A methionine sat among the leucines, alanines and charged side chains of the largely helical site considered here, on chorismate mutase from an unclassified Streptomyces. A 66-residue minibinder addressed this site with two helices and an N-terminal loop.

Target sequence: MARATDSLAESLHAHIAELDADIIELVRRRSELGAELVTCRRAAGRPAVELARENDVLQRYGAALGRPGTALAMILTELGRRRPPARGPEPAPARRPQTTAAATDADRPRTG

Starting binder sequence: SRLDLTPESRARIKANAEELMEDYRRKRRAGTVTEKNMNTYEGIEDFLRDNGMFAEAEEMKRVLAQ

This is the structural model for those sequences.
């Protein structure tokens, strides 16, 4: 009995971890689209339309998931307003070192 | 507060809340407020309070009490 319960719990944890990975990826993609919308919205200059669309999202989440769902939607919306963590201003990718070295050197991506 | 909100984010969240107050008033006048609608209104009140926007949370609470 106890070992079967532990095995069930391990299986459930693994399944939840898979779902969490999917959720994280969807949130990241949603945040990227939200950042694009901020840019498009500034170009179009229609803030009232975008506010209404944000509130429609809040109502969708609240209707589907209850009061905590509304809070989740607020967080998701805020993530889209913030720039995703960039790698920082990186220099333009340097041209790959142009070496005529043997294939072994070609397998060293960071050294010229 | 739980989120480190910028002034721009706070202004936008306040605008979201104000529009939802008007949405509630419209639906109340029409007699069409649902339990699912209340999840949204009360959820944003909770969010405002949890993030230190107390004046806005109290205004939402007052609107919903009417």
């Amino acid at each position: 009995m106890a070992r079967a319960t532990d095995s069930l719990a391990e299986s459930l944890h693994a399944h939840i971890a898979e779902l969490d990975a999917d959720i994280i990826e969807l949130v990241r993609r949603r945040s990227e689209l939200g950042a694009e919308l901020v840019t498009c919205r500034r170009a179009a200059g229609r803030p009232a339309v975008e506010l209404a669309r944000e509130n429609d999202v809040l109502q969708r989440y609240g209707a589907a998931l209850g009061r905590p769902g509304t809070a989740l939607a607020m967080i998701l919306t805020e993530l889209g307003r913030r720039r995703p963590p960039a790698r920082g201003p990186e220099p333009a990718p340097a041209r790959r070192p142009q070496t005529t070295a043997a294939a072994t050197d070609a397998d060293r991506p960071r050294t010229g | 507060s739980r989120l480190d909100l910028t002034p721009e984010s706070r202004a936008r969240i306040k605008a979201n809340a104000e529009e939802l107050m008007e949405d509630y008033r419209r639906k109340r006048r029409a007699g069409t407020v649902t339990e699912k609608n209340m999840n949204t209104y009360e959820g944003i009140e909770d969010f405002l309070r949890d993030n230190g926007m107390f004046a806005e949370a109290e205004e939402m609470k007052r609107v919903l009490a009417q």

All structures and binding effects described here were predicted by computation, and none was measured. Each step made one or two replacements in the current lead, meaning the best binder design up to that point.

## Step 1: Ala15→Arg/Asn16→Gln

For the binder in complex with the target, Ala15→Arg/Asn16→Gln was predicted to be an affinity-reducing change. In binder helix 1, Asn16 had hydrogen-bonded to target Glu54, Asn55 and Arg81, whereas the longer Gln16 only rested against target Leu51 and Leu58. Arg15 grazed Leu51, where Ala15 had packed, and binder Phe47 lost target Ala71. Either replacement could have been responsible, and neither was kept.

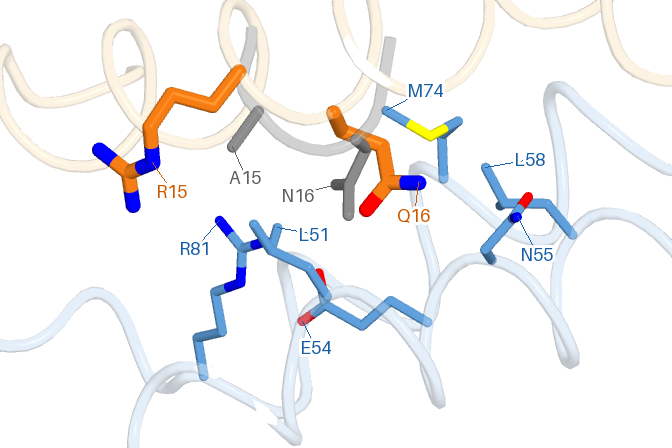
Ala15→Arg/Asn16→Gln near target Leu51, Glu54, Asn55, Leu58 and Arg81, with old side chains in gray, new ones in orange and target residues in blue. Throughout, dashed lines are the polar contacts of just the one model drawn; the description keeps to bonds found in a majority of the models.

## Step 2: Ile13→Leu/Asp23→Glu

What Ile13→Leu/Asp23→Glu did to predicted binding was reduce it sharply. In helix 1, Ile13 had lain against target Met74, and Asp23 had only brushed target Gln59. The variant could not be placed reliably on the target, so its contacts offered no explanation. The starting design remained the current lead.

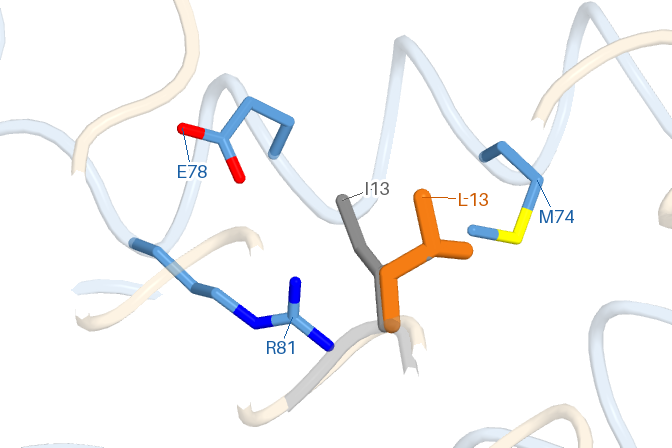
Ile13→Leu, with the variant superimposed on the earlier design's pose, near target Met74, Glu78 and Arg81.

## Step 3: Lys36→Glu

Versus the current lead, the Lys36→Glu variant was probably the weaker binder, as modelled. Both side chains met target Ala63 from helix 2, but binder Asn16 lost its hydrogen bonds to target Asn55, and binder Phe47 left target Ala71. The charge reversal may have shifted how the whole binder sat, and it was not retained.

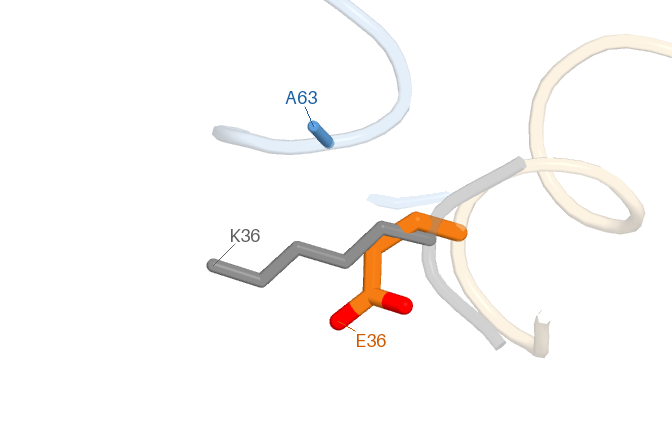
Lys36→Glu beside target Ala63.

## Step 4: Asp46→Thr

With Asp46→Thr, the binder was predicted to rank alongside the current lead, which stayed in place. A salt bridge from helix 2 to target Arg67 became a hydrogen bond, suggesting that a neutral polar partner sufficed here. Binder Arg12 gained contact with target Arg41. Binder Phe47 again lost target Ala71, so that loss did not always signal a poorer design.

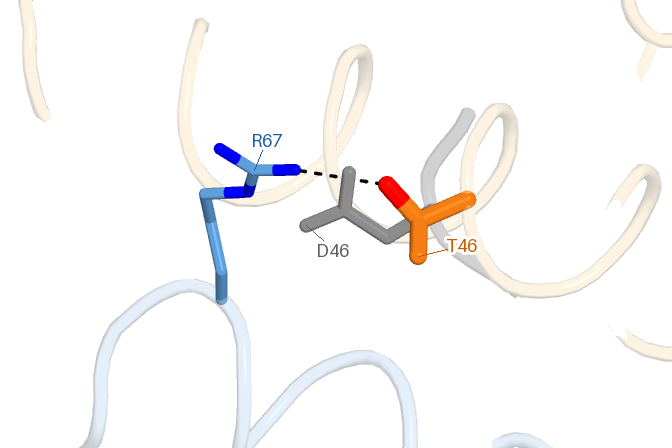
Asp46→Thr beside target Arg67.

## Step 5: Asn39→Glu

By prediction, Asn39→Glu may have rendered the binder less potent at binding the target. In helix 2, Asn39 had fitted against target Gly62 and Gly66 and hydrogen-bonded to the Gly62 backbone. Glu39 kept Gly66 and a main-chain bond to target Thr70, but left Gly62 and bonded to the backbone of target Arg67. Unlike an amide, a carboxylate cannot donate a hydrogen bond, which may explain the move. Binder Asn16 also lost a bond to target Asn55, and the replacement was dropped.

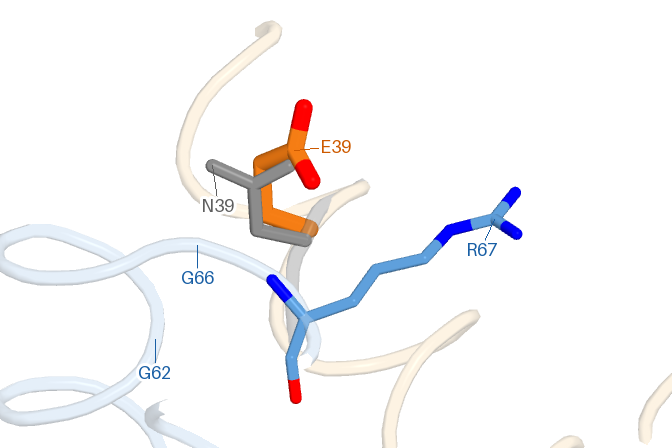
Asn39→Glu near target Gly62, Gly66 and Arg67.

## Step 6: Asp4→His/Leu20→Lys

For the Asp4→His/Leu20→Lys variant, the computed strength of binding shrank. In the binder's loop, the Asp4 backbone had bonded to target Arg82, while His4 found no lasting partner. In helix 1, Leu20 had packed against target Asn55 and Gln59; Lys20 kept the first contact and hydrogen-bonded to the second residue. Binder Asn16 lost its bonds to Asn55, and binder Phe47 moved from target Ala71 to Ile75. The two effects could not be separated, and both replacements were discarded.

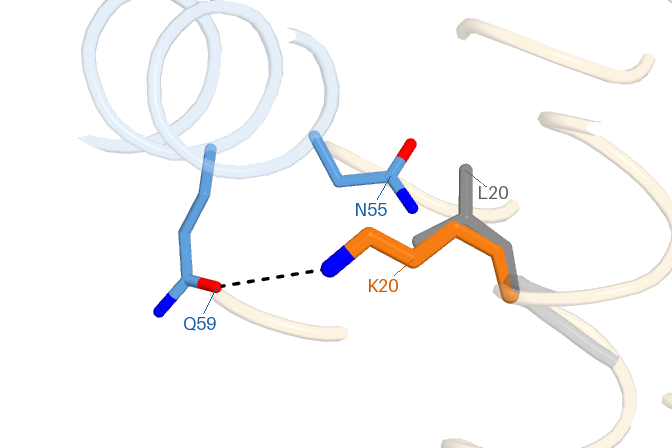
Leu20→Lys, with the old binder superimposed on the new pose, near target Asn55 and Gln59.

## Step 7: Leu20→Val

In the modelled complex, Leu20→Val was an affinity-reducing change. The shorter valine scarcely reached target Asn55 and no longer packed against target Gln59. Binder Asn16 and Phe47 again lost their contacts with target Asn55 and Ala71, respectively. Leucine's reach seemed to help seat helix 1, and Leu20 stayed.

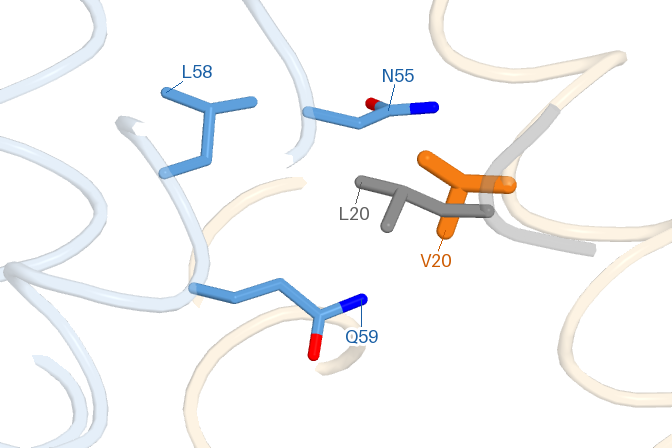
Leu20→Val near target Asn55, Leu58 and Gln59.

## Step 8: Arg12→His/Glu42→Met

What Arg12→His/Glu42→Met did to predicted binding was essentially nothing. In helix 1, Arg12 had lain against target Arg81 despite their like charges. His12 hydrogen-bonded to target Glu54 and Arg81 and packed against both, as well as Leu51. In helix 2, Met42 still touched target Arg67 but lacked the salt bridge of Glu42, and binder Asn39 lost its bond to target Gly62. Gains and losses may have cancelled, or both may have been small. The current lead was unchanged.

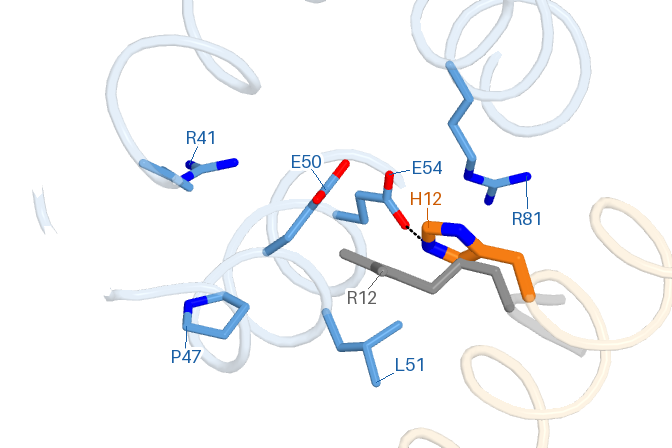
Arg12→His among target Arg41, Pro47, Glu50, Leu51, Glu54 and Arg81.

## Step 9: Asn39→Leu

Versus the current lead, the Asn39→Leu variant was computed to be probably the weaker binder. Leu39 lay against target Gly66 and Arg67 and kept the main-chain bond to target Thr70, but gave up both packing and hydrogen bonding at target Gly62. As with glutamate, a shift from Gly62 toward Arg67 appeared to suit this stretch poorly. Asn39 was retained.

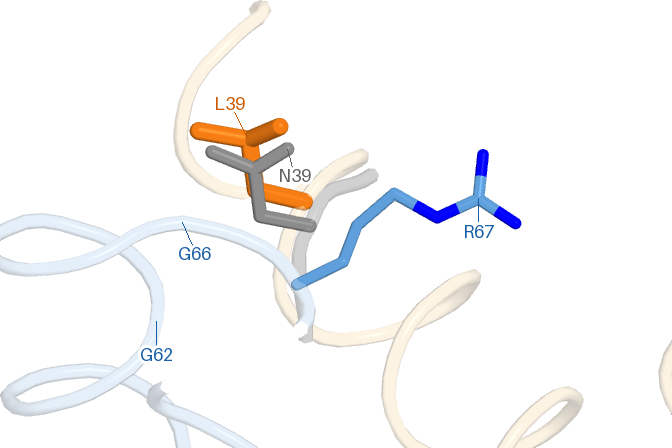
Asn39→Leu near target Gly62, Gly66 and Arg67.

## Step 10: Ser9→Tyr/Asn16→Val

With Ser9→Tyr/Asn16→Val, the binder likely ranked above the current lead in predicted affinity. In helix 1, Tyr9 packed against target Glu78, to which Ser9 had hydrogen-bonded. Val16 gave up the asparagine's side-chain bonds to target Glu54, Asn55 and Arg81, kept the backbone bond to Asn55, and met target Met74. Binder Arg12 gained contact with target Thr77 and a salt bridge to Glu78, while binder Thr40 bonded to the backbone of target Leu58.

Burying nonpolar surface may have been worth more than hydrogen bonds that competed with water, although neither replacement was tested alone. Both were carried forward.

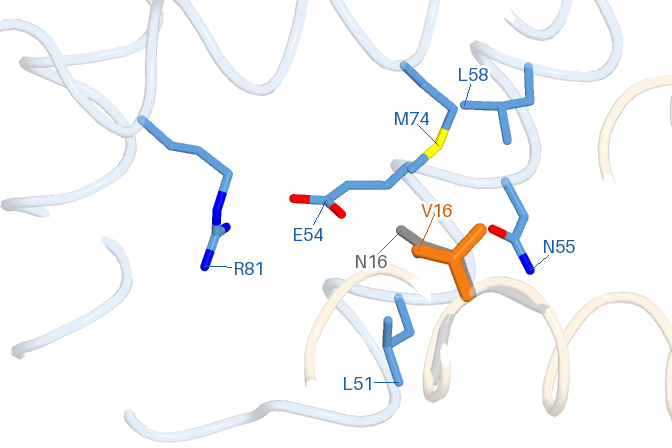
Asn16→Val near target Leu51, Glu54, Asn55, Leu58, Met74 and Arg81.

## Step 11: Ile44→Met

As modelled, Ile44→Met may have made the binder more potent than the current lead at binding the target. Both side chains contacted target Thr70 and Met74 from helix 2, so the longer, more flexible methionine perhaps fitted the same patch better. The backbone of binder Thr40 gained a bond to Thr70, while binder Arg12 lost target Thr77 and Glu78, and binder Val16 lost its bond to target Asn55. Met44 joined the current lead.

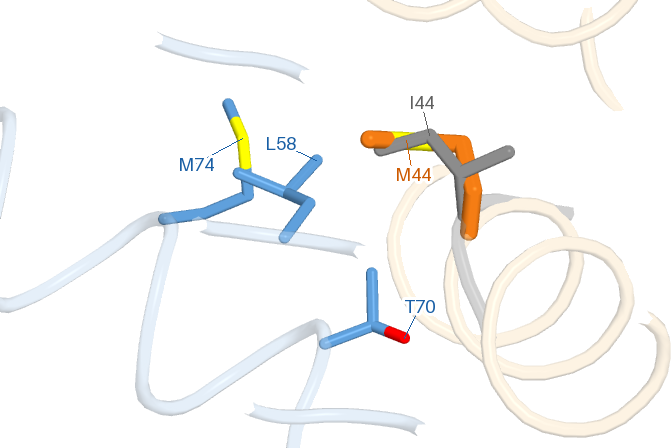
Ile44→Met near target Leu58, Thr70 and Met74.

## Step 12: Asn39→Tyr

For the Asn39→Tyr variant, the predicted strength of binding persisted. In this lead, binder Asn39 touched only target Gly66, and Tyr39 did the same. There was now no contact with target Gly62 to lose, which may be why tyrosine was tolerated where glutamate and leucine had not been. It was not adopted.

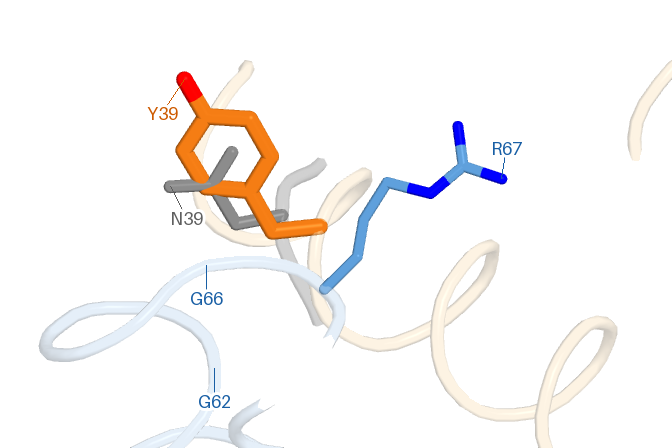
Asn39→Tyr near target Gly62, Gly66 and Arg67.

## Step 13: Arg12→Leu

For the bound complex, Arg12→Leu was computed to be an affinity-reducing change. Binder Arg12 had by now formed salt bridges with target Glu50 and Glu54, which plausibly offset its closeness to target Arg81. Leu12 packed against target Val49 and Arg81 but offered the acids no partner. Binder Tyr9 gained a bond to the backbone of target Met74, while binder Leu3, Asp4 and Glu19 lost target Glu78, Arg82 and Asn55, respectively. Arg12 stayed.

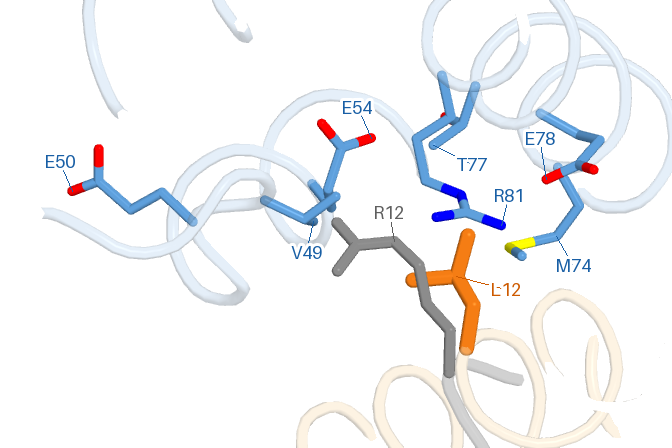
Arg12→Leu among target Val49, Glu50, Glu54, Met74, Glu78 and Arg81.

## Step 14: Arg12→Gln

The predicted effect of Arg12→Gln on binding was to reduce it greatly. Gln12 hydrogen-bonded to target Glu54 but had neither the salt bridges nor the packing against target Arg81. Binder Leu3 and Asp4 again lost target Glu78 and Arg82. Giving up charge pairing and packing together may explain why glutamine fared worse than leucine. The current lead stood.

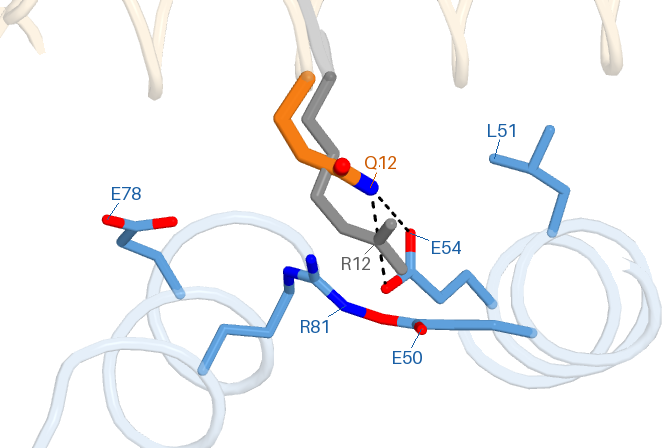
Arg12→Gln among target Glu50, Leu51, Glu54, Glu78 and Arg81.

## Step 15: Leu3→Ile

Versus the current lead, the Leu3→Ile variant was expected to be an equally good binder. In the loop, Ile3 kept leucine's contact with target Glu78 and added target Ile75. The extra contact brought no evident benefit, and Leu3 was kept.

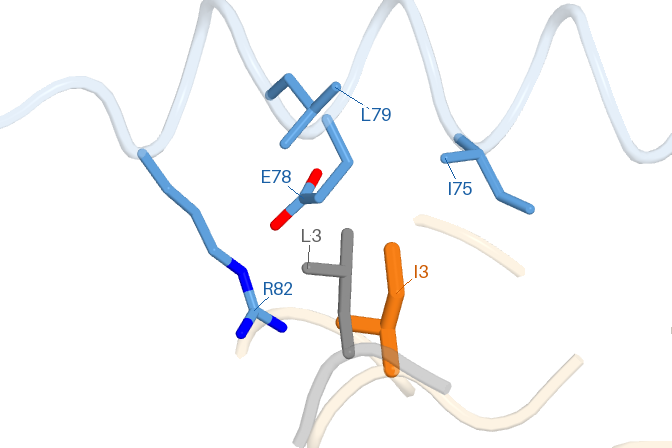
Leu3→Ile near target Ile75, Glu78, Leu79 and Arg82.

## Step 16: Glu19→Met

With Glu19→Met, the binder likely ranked above the current lead in computed affinity. In helix 1, Glu19 had rested against target Leu51 and Asn55 without a salt bridge to the target, and Met19 touched only Asn55. Binder Leu20 moved from Asn55 to target Leu58, binder Asn39 regained its packing and hydrogen bond at target Gly62, and binder Asp23 lost a bond to target Gln59. Removing an unpaired charge from the interface may have let both helices settle more favorably. Met19 was carried forward.

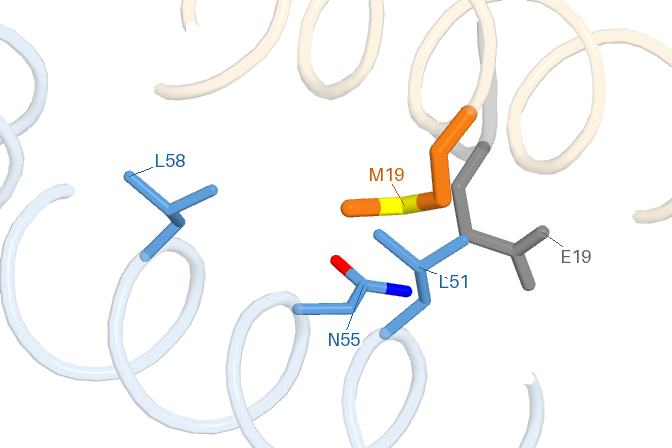
Glu19→Met near target Leu51, Asn55 and Leu58.

## Step 17: Asp23→Asn/Asn37→Phe

By prediction, Asp23→Asn/Asn37→Phe may have rendered the binder far less potent at binding the target. Asp23 in helix 1 had hydrogen-bonded to target Asn55, and Asn37 in helix 2 to target Gln59. No dependable bound arrangement emerged for the variant. Disrupted polar contacts or the bulk of phenylalanine were possible causes, but could not be distinguished. Neither replacement was kept.

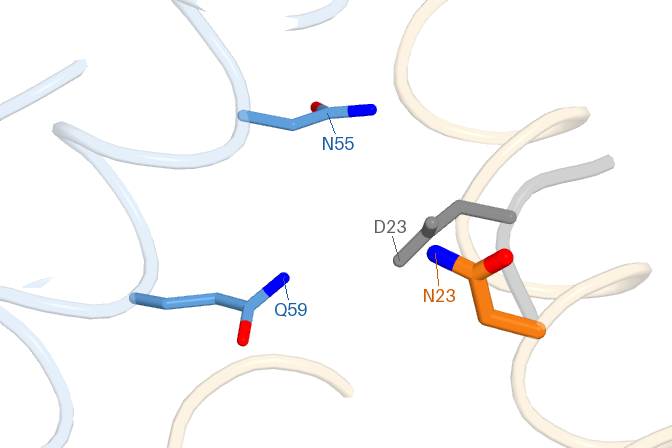
Asp23→Asn near target Asn55 and Gln59.

## The final design

The best design was the lead from step 16, carrying Ser9→Tyr/Asn16→Val/Glu19→Met/Ile44→Met. It was predicted to bind far better than the starting design, and its interface was modelled with confidence.

Final binder sequence: SRLDLTPEYRARIKAVAEMLMEDYRRKRRAGTVTEKNMNTYEGMEDFLRDNGMFAEAEEMKRVLAQ

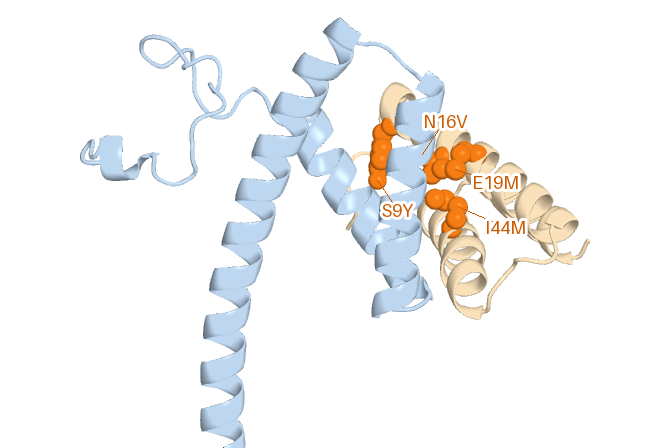
The whole final complex, with the target in pale blue, the binder in pale orange and side chains that differ from the start as orange spheres.

## What the target favored

The predictions favored nonpolar binder side chains across the middle of the site: Val16 and Met44 on target Met74, Met19 on target Asn55, and Leu20 on target Leu58. Binder Phe47, never varied, also covered Met74, and binder Tyr9 lay against target Glu78. The two binder methionines each helped as single replacements, whereas Tyr9 and Val16 were supported only as a pair.

Polar contacts surrounded this patch. Binder position 12 appeared to need a side chain that engaged both target Glu54 and Arg81, as arginine did and as histidine did in a double variant. In helix 2, Asn39 fitted target Gly62 and Gly66, the unvaried Thr40 bonded to target Leu58, Gln59 and Thr70, and Glu42 and Asp46 paired with target Arg67. Threonine at binder position 46, isoleucine at 3 and, in a later lead, tyrosine at 39 were tolerated.

The predictions disfavored leucine or glutamine at binder position 12, valine at 20, glutamate at 36, and glutamate or leucine at 39. Both variants that altered binder Asp23 lacked a reliable bound structure, which argued for leaving it alone, although each carried a second replacement that could have been the cause.